Minibinder design against a DUF4262 domain-containing protein

Target sequence: MTGIDDFLYRQGEIIDRVGWAVTLVVPSDDDTADTAPFAYTVGLTAHDYPELIIAGLDPATSQALLNDLASRVYDKAEHFRHGQRIGDLIAGYDAVIIDGDPTEQLHPGGAIGRYGPDRVRLQQVVWPDRHGRFPWDTAYGFPSAAQPLIGQP

Starting binder sequence: MLSPEVRNFLQAYYYYETQYEAGEPVLSELLPAYLQRKMEYAKKNAEEYIKAIKKILETEDYSIFGNLDERQKEIAKKVLEKLLKILKEN

Folding the sequences together gives this model.
């Protein structure tokens, strides 16, 4: 209990100073091997923008990509639309933004706890396989469980 | 102060160089690809990045990397010194 109060306080300080914080959700030893890790922002809701979520990547990659995109929203006032391709992010690849709703697996609990379920919206950053294909493409190179989605393209 | 572009790059470079213990990554090459793109920009704008790195080293304020203990601060210092050398030799 004291650990979570300290965590929430520190997260609030980051949000106040930067505009958002990133929460990392990694599978525990109790989770199945199919459980994808995910990460999401907390803070963009206060600016009437969806929180950004990304699934299936390691914490370092997740933080880097979410921080970059969140800074575009917060500092440059960019608005990503559903289906928008993001090209100026990673060499050789586009990512895609999709709108969607929290799922049982992809649940931004920290944002919902801070802002309430009625205020929190989501946009997912969908990354491609090494051939530039996405989970909705027939020849996508990973199992469907590797990058679960909050919605459809 | 520290622009979002500089902050994002320094954080990502630190994450990469210290290699997080992580869950099961699906496509770990994305962080190198992100850094490849951002390093090209940093080299073209090296004076801004060098100034920012020097200020962090001089003030010893490593808070952009999180709440670091003393060992982690020494690692961050070495990571930034490595990056500083790369940018100066550009």
């Amino acid at each position: 209990m004291t650990g979570i109060d300290d965590f929430l306080y520190r997260q609030g300080e980051i949000i106040d100073r930067v505009g958002w914080a990133v929460t990392l959700v990694v599978p525990s030893d109790d989770d199945t091997a199919d459980t994808a890790p995910f990460a999401y922002t907390v803070g963009l809701t206060a600016h009437d923008y969806p929180e950004l979520i990304i699934a299936g990547l390691d914490p370092a990659t997740s933080q880097a990509l979410l921080n970059d995109l969140a800074s575009r929203v917060y500092d440059k006032a960019e608005h990503f639309r559903h289906g928008q391709r993001i090209g100026d992010l990673i060499a050789g690849y586009d990512a895609v933004i999709i709108d969607g709703d929290p799922t049982e697996q992809l649940h931004p609990g920290g944002a919902i706890g801070r802002y309430g379920p009625d205020r929190v919206r989501l946009q997912q950053v969908v990354w491609p396989d090494r051939h530039g294909r996405f989970p909705w493409d027939t020849a996508y190179g990973f199992p469907s469980a590797a990058q679960p989605l909050i919605g459809q393209p | 102060m520290l622009s979002p572009e500089v902050r994002n790059f320094l954080q990502a470079y630190y994450y990469y160089e210290t290699q997080y213990e992580a869950g099961e990554p699906v496509l770990s090459e994305l962080l190198p690809a992100y850094l490849q793109r951002k390093m090209e920009y940093a080299k073209k704008n090296a004076e801004e990045y060098i100034k920012a790195i020097k200020k962090i080293l001089e003030t010893e304020d490593y808070s952009i990397f999180g709440n670091l203990d003393e060992r982690q601060k020494e690692i961050a210092k070495k990571v930034l010194e490595k990056l500083l050398k790369i940018l100066k030799e550009n």

All structures and outcomes here come from computational prediction, and none is measured.

With Leu31→Met, the binder is predicted to bind far less tightly than the starting design, which remains the baseline. Leu31, in the binder's second helix, rests against target Ala60 and Thr61, whereas the methionine variant has no reliable placement on the target. This spot may suit a compact, branched side chain better than a long, flexible one.

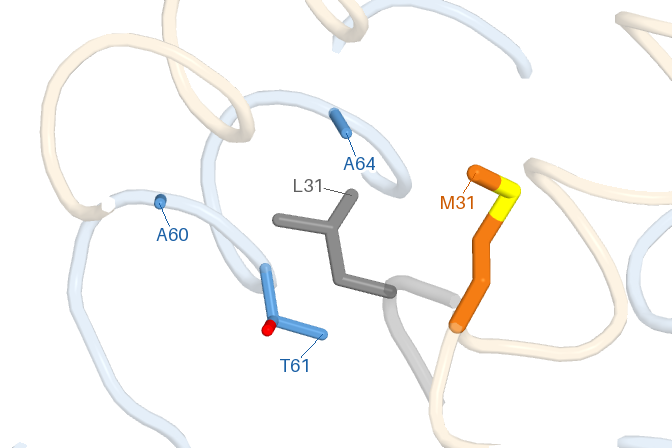
Leu31→Met overlaid on the baseline pose near target Ala60, Thr61 and Ala64, with the old side chain gray, the new one orange and target residues blue. Each close-up shows one of several predicted models, with close polar atoms joined by dashes; some don't hold up in repeat predictions, and the text doesn't count them.

Tyr15→Phe with Glu29→Leu is predicted to impair binding severely, and both are dropped. Tyr15, in the first helix, contacts target Ala60 and hydrogen-bonds to Gln63, while Glu29, in the second, forms a salt bridge with target Arg130. The replacements remove a hydroxyl and a charge, and the model finds no convincing complex. Either loss could be responsible.

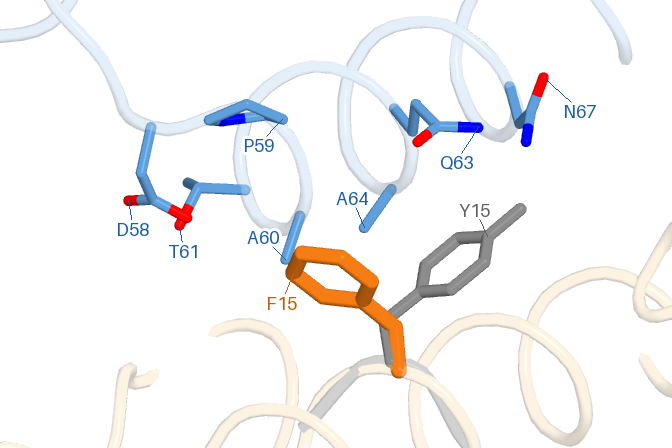
Tyr15→Phe overlaid on the baseline pose near target Ala60, Gln63 and Asn67.

With Val26→Tyr and Arg37→Lys in place, predicted binding improves, and this variant becomes the baseline. In the loop between the first two helices, valine touches target Trp127 and Phe142. Tyrosine reaches Tyr93, Pro128, Asp129, Arg130 and Phe142, and hydrogen-bonds to the backbone of Pro128 and Asp129. Lys37 gives up arginine's packing and salt bridge with target Asp88, and binder Tyr15 loses its bond to Gln63. The tyrosine's wider reach may outweigh these losses, though neither replacement is tested alone.

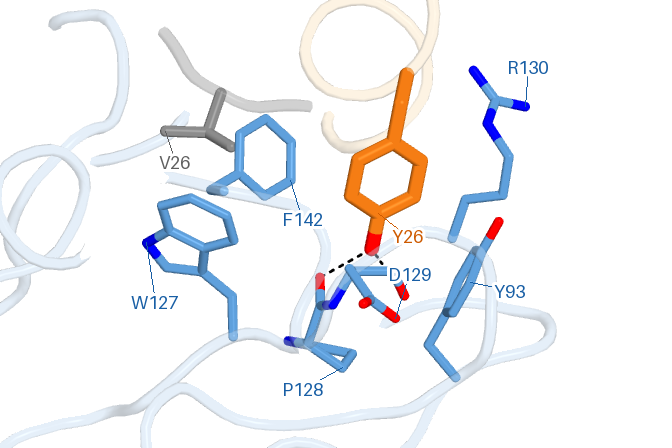
Val26→Tyr near target Tyr93 and Trp127 through Arg130, with the old binder overlaid on the new pose.

With Ser63→Trp, the binder is expected to bind much less tightly, so serine stays. This binder loop residue only grazes target Arg17, and tryptophan finds no lasting contact. Elsewhere, the Glu29 salt bridge disappears, as does binder Asn67's contact with target Arg10. The effect may be indirect, since local contacts do not explain it.

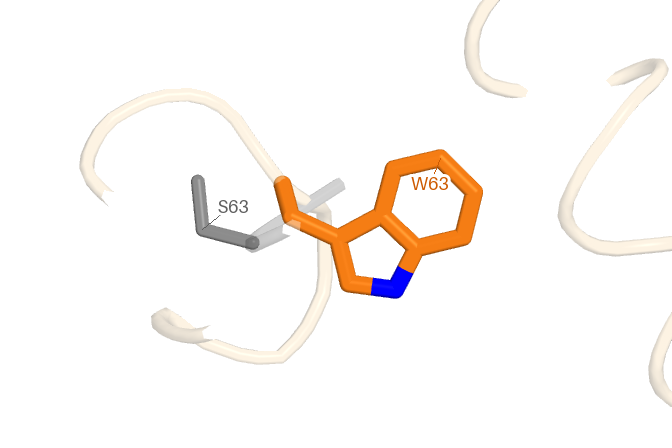
Ser63→Trp with the old binder overlaid on the new pose and no target residue close enough to draw.

Glu29→Gln with Leu31→Tyr greatly impairs predicted binding and is not kept. Neutral glutamine loses the salt bridge to target Arg130. Tyrosine still lies against target Ala60 and Thr61, but the first helix rearranges its contacts: binder Arg7 loses target Asp75, Tyr15 leaves Gln63 and Ala64, and Asn8 picks up Asn67. The larger ring may shift the binder, adding to the cost of the missing charge.

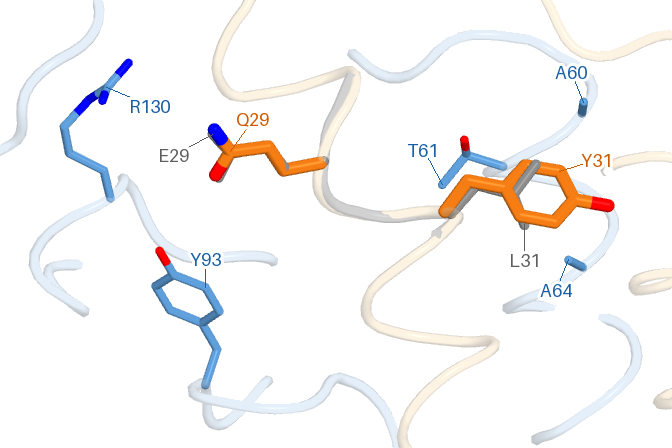
Leu31→Tyr and Glu29→Gln near target Ala60, Thr61 and Arg130.

With Leu31→His and Ala33→Ile in place, the binder is predicted to bind far worse, and the baseline stands. Histidine keeps leucine's partners and adds a hydrogen bond to target Thr61. Isoleucine preserves the backbone hydrogen bond to target Ala91 and adds packing against Ile90 and Tyr93. However, binder Tyr15 loses target Ala64, and binder Asn67 loses Arg10. New contacts do not guarantee a better fit, and the result is consistent with a preference for leucine at 31.

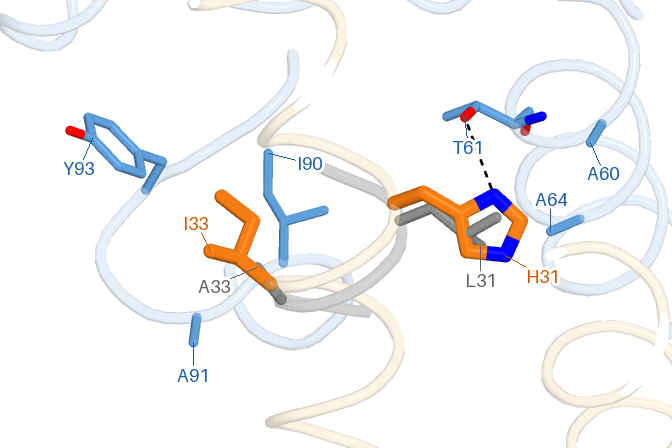
Leu31→His and Ala33→Ile near target Thr61, Ile90, Ala91 and Tyr93.

With Leu30→Trp and Tyr34→Lys, modelled binding is much weaker, and neither is retained. Leu30 sits on target Leu57 and Ile90. One helical turn away, Tyr34 covers target Ala64, Leu65, Asp68 and Leu89 and hydrogen-bonds to Asp68. The variant has no dependable pose. Tryptophan may crowd this largely hydrophobic patch, while lysine, although it could pair with Asp68, lacks a ring to cover it.

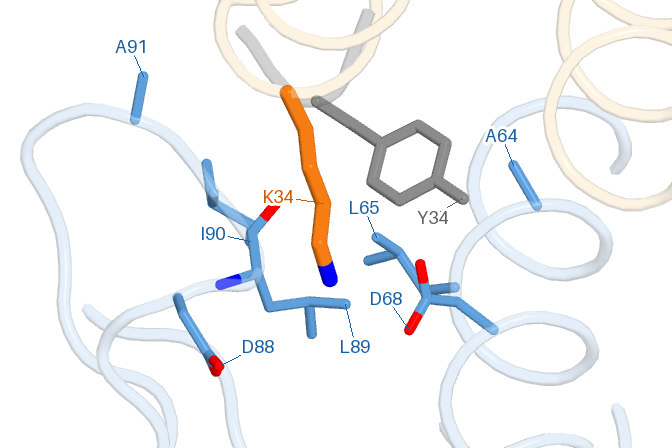
Tyr34→Lys overlaid on the baseline pose near target Leu65, Asp68 and Leu89.

Leu27→Asn with Ser63→Phe has little predicted effect on binding, so the baseline is unchanged. Loop residue Leu27 touches target Trp127 and Phe142. Asparagine keeps Trp127 and trades Phe142 for a hydrogen bond to the Pro128 backbone, while binder Glu29 and Leu30 gain contacts with target Tyr93. These changes may balance out. Phe63 makes no lasting target contact, and its tolerance here suggests that bulk alone does not explain the Trp63 result.

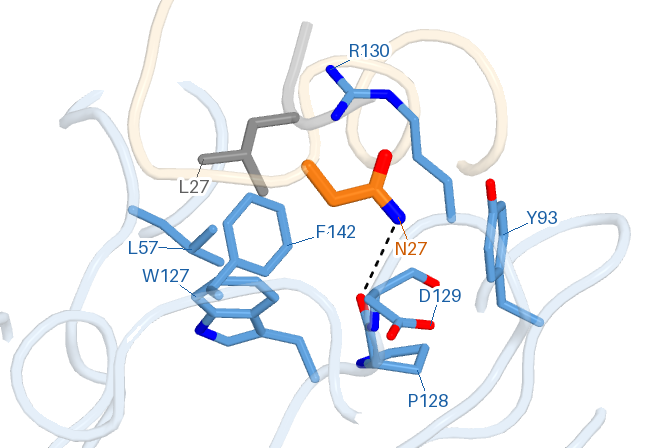
Leu27→Asn near target Trp127, Pro128 and Phe142.

With Leu27→Met in place, the binder is predicted to bind better, and this becomes the baseline. Methionine keeps target Trp127 and Phe142 and extends to Tyr93, Pro128, Asp129 and Arg130. Binder Glu29 also gains a hydrogen bond to Tyr93, and Ala33 settles against Ala91. A long, flexible, nonpolar side chain probably follows this broad, aromatic-rich surface more closely than leucine does.

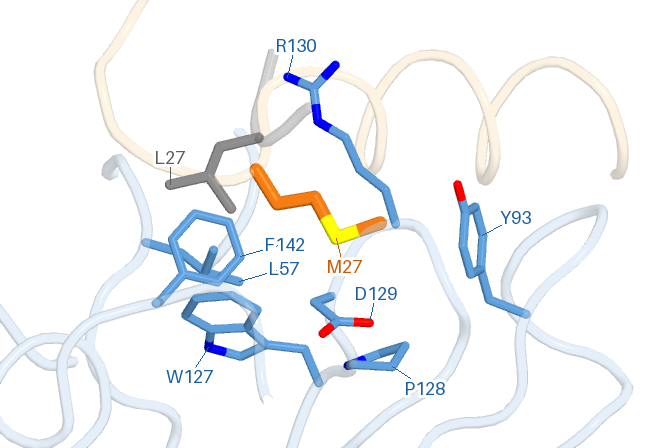
Leu27→Met near target Tyr93, Trp127, Arg130 and Phe142.

With Phe9→Leu and Pro25→Phe, the binder is expected to bind more tightly, and both join the baseline. Neither position, in the first helix and the following loop respectively, holds a steady target contact before or after. Binder Asn8 gains packing against target Asp68, while Glu29 loses its bond to Tyr93. The contacts leave the gain unexplained, though altered helix packing or loop shape is possible.

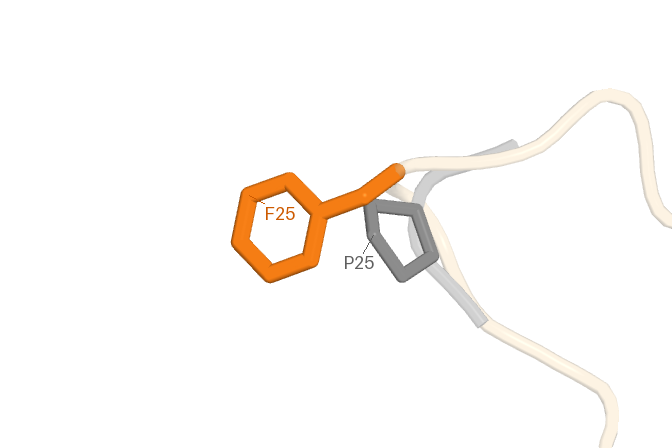
Pro25→Phe, with no target residue close enough to draw.

Tyr20→Ser with Glu29→Gln is predicted to impair binding and is set aside. The binder's loop residue Tyr20 only brushes target Asp58, Ala60 and Thr61, and serine loses even that. Glutamine gives up the salt bridge and merely skims target Tyr93 and Arg130. The lost charge is a plausible cause, although the serine may contribute.

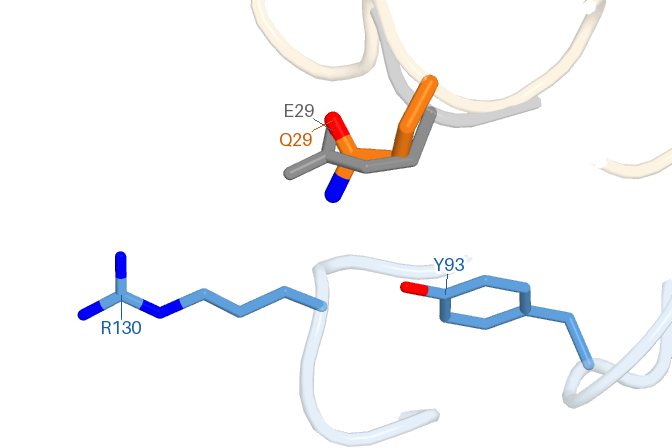
Glu29→Gln near target Tyr93 and Arg130.

With Glu29→Asp in place, predicted binding is about the same, and the baseline keeps glutamate. The shorter aspartate no longer packs against target Arg130 but preserves the salt bridge, and binder Phe25 picks up target Pro37. Alongside the leucine and glutamine variants, this suggests that charge matters more than length at 29.

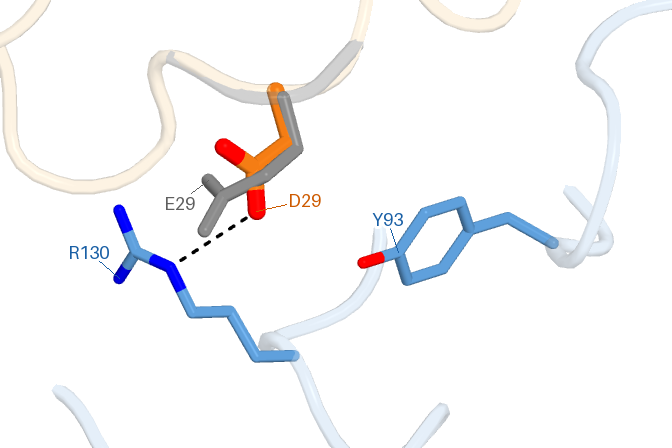
Glu29→Asp near target Tyr93 and Arg130.

With Ala12→Leu and Met27→Asn, the binder is predicted to bind far less tightly, and both are discarded. Asparagine retains target Trp127 and Phe142 and bonds to the Pro128 backbone, but surrenders Tyr93, Asp129 and Arg130. In the first helix, Ala12 scarcely reaches target Ala64, whereas leucine presses on Ala60 and Ala64. Binder Pro4, Glu5 and Asn8 lose contacts with target Asp75, Lys76 and Asp68, respectively, although Tyr15 gains Asp58. Leucine may lever the helix away, compounding the reduced coverage at 27.

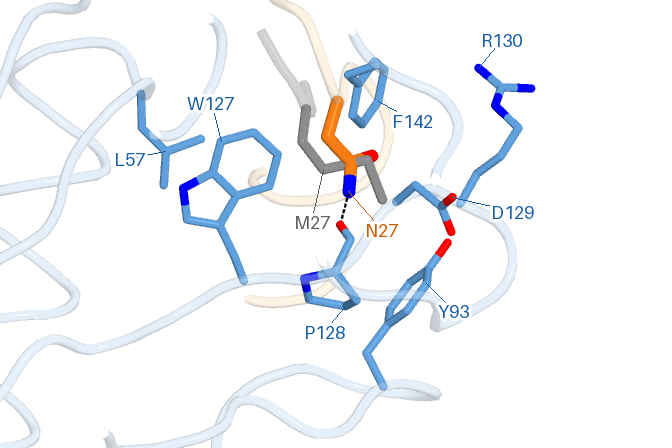
Met27→Asn near target Tyr93, Trp127, Pro128 and Phe142.

Leu30→Ala with Tyr34→Lys sharply impairs modelled binding and is not adopted. In this baseline, Leu30 touches target Leu57, Ile90, Tyr93 and Trp127, a span that alanine is too small to fill. Lysine again removes the ring over target Leu65 and Leu89, and no credible complex emerges. Because both variants at 30 include Lys34, the contribution of position 30 remains uncertain.

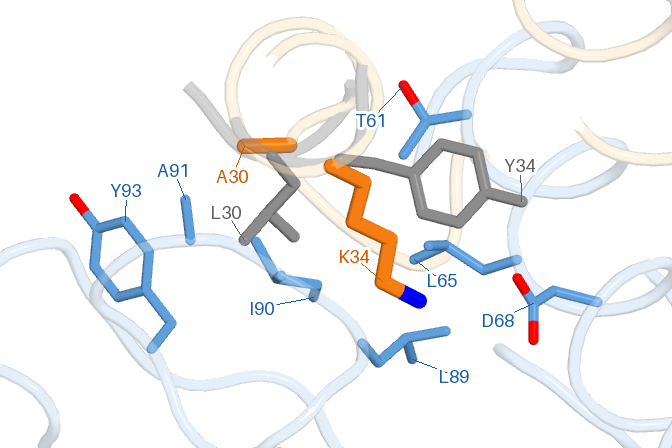
Leu30→Ala and Tyr34→Lys overlaid on the baseline pose near target Leu65, Asp68, Ile90 and Tyr93.

With Gln11→Tyr and Ala12→Phe in place, the binder is expected to bind much worse, so the baseline holds. Tyrosine loses glutamine's hydrogen bond to target Asn67. Phenylalanine contacts target Gln63, Ala64 and Asn67, but binder Asn8 loses Asp68 and Ser71, and Tyr15 loses Gln63. As with leucine, bulk at 12 may displace neighboring contacts, though neither case isolates it.

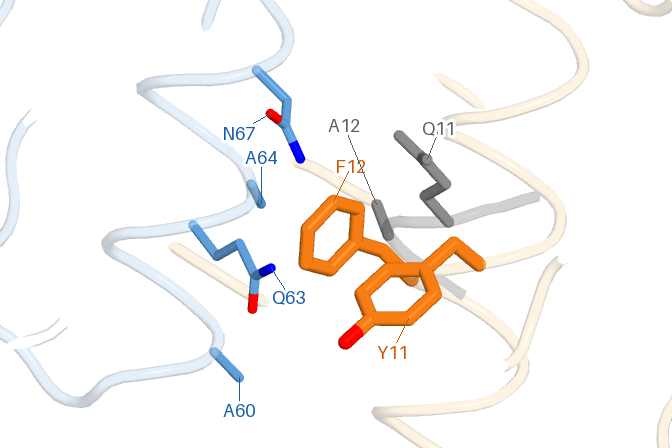
Ala12→Phe and Gln11→Tyr near target Gln63, Ala64 and Asn67.

The best design overall carries Phe9→Leu, Pro25→Phe, Val26→Tyr, Leu27→Met and Arg37→Lys, and is predicted to bind far better than the start, with a confidently modelled interface. In this model, Lys37 lies against target Asp88, Leu89 and Ala91, while Tyr26 is no longer among the steady contacts.

Final binder sequence: MLSPEVRNLLQAYYYYETQYEAGEFYMSELLPAYLQKKMEYAKKNAEEYIKAIKKILETEDYSIFGNLDERQKEIAKKVLEKLLKILKEN

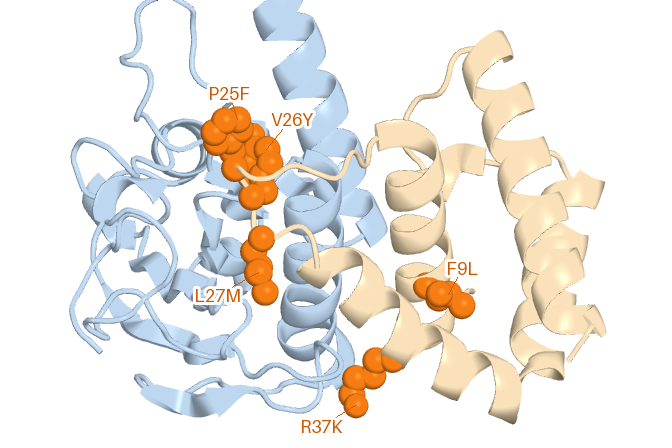
The final complex, with the target pale blue, the binder pale orange and side chains that differ from the start as orange spheres.

Against this target, the predictions favor a hydrophobic face on the binder's second helix: Leu30 over target Leu57 and Ile90, Leu31 against Ala60 and Thr61, and Tyr34 covering Leu65 and Leu89 while hydrogen-bonding to Asp68. They favor a flexible, nonpolar methionine at binder position 27 across target Tyr93, Trp127 and Phe142, and an acidic residue at 29 facing Arg130. Along the first helix, they favor a small residue at 12, with Asn8, Gln11 and Tyr15 available to hydrogen-bond to target Ser71 and Asn67. They argue most directly against methionine at 31 and tryptophan at 63. On the weaker evidence of paired replacements, they also disfavor rings at 31, bulk at 12, a neutral residue at 29 and lysine at 34.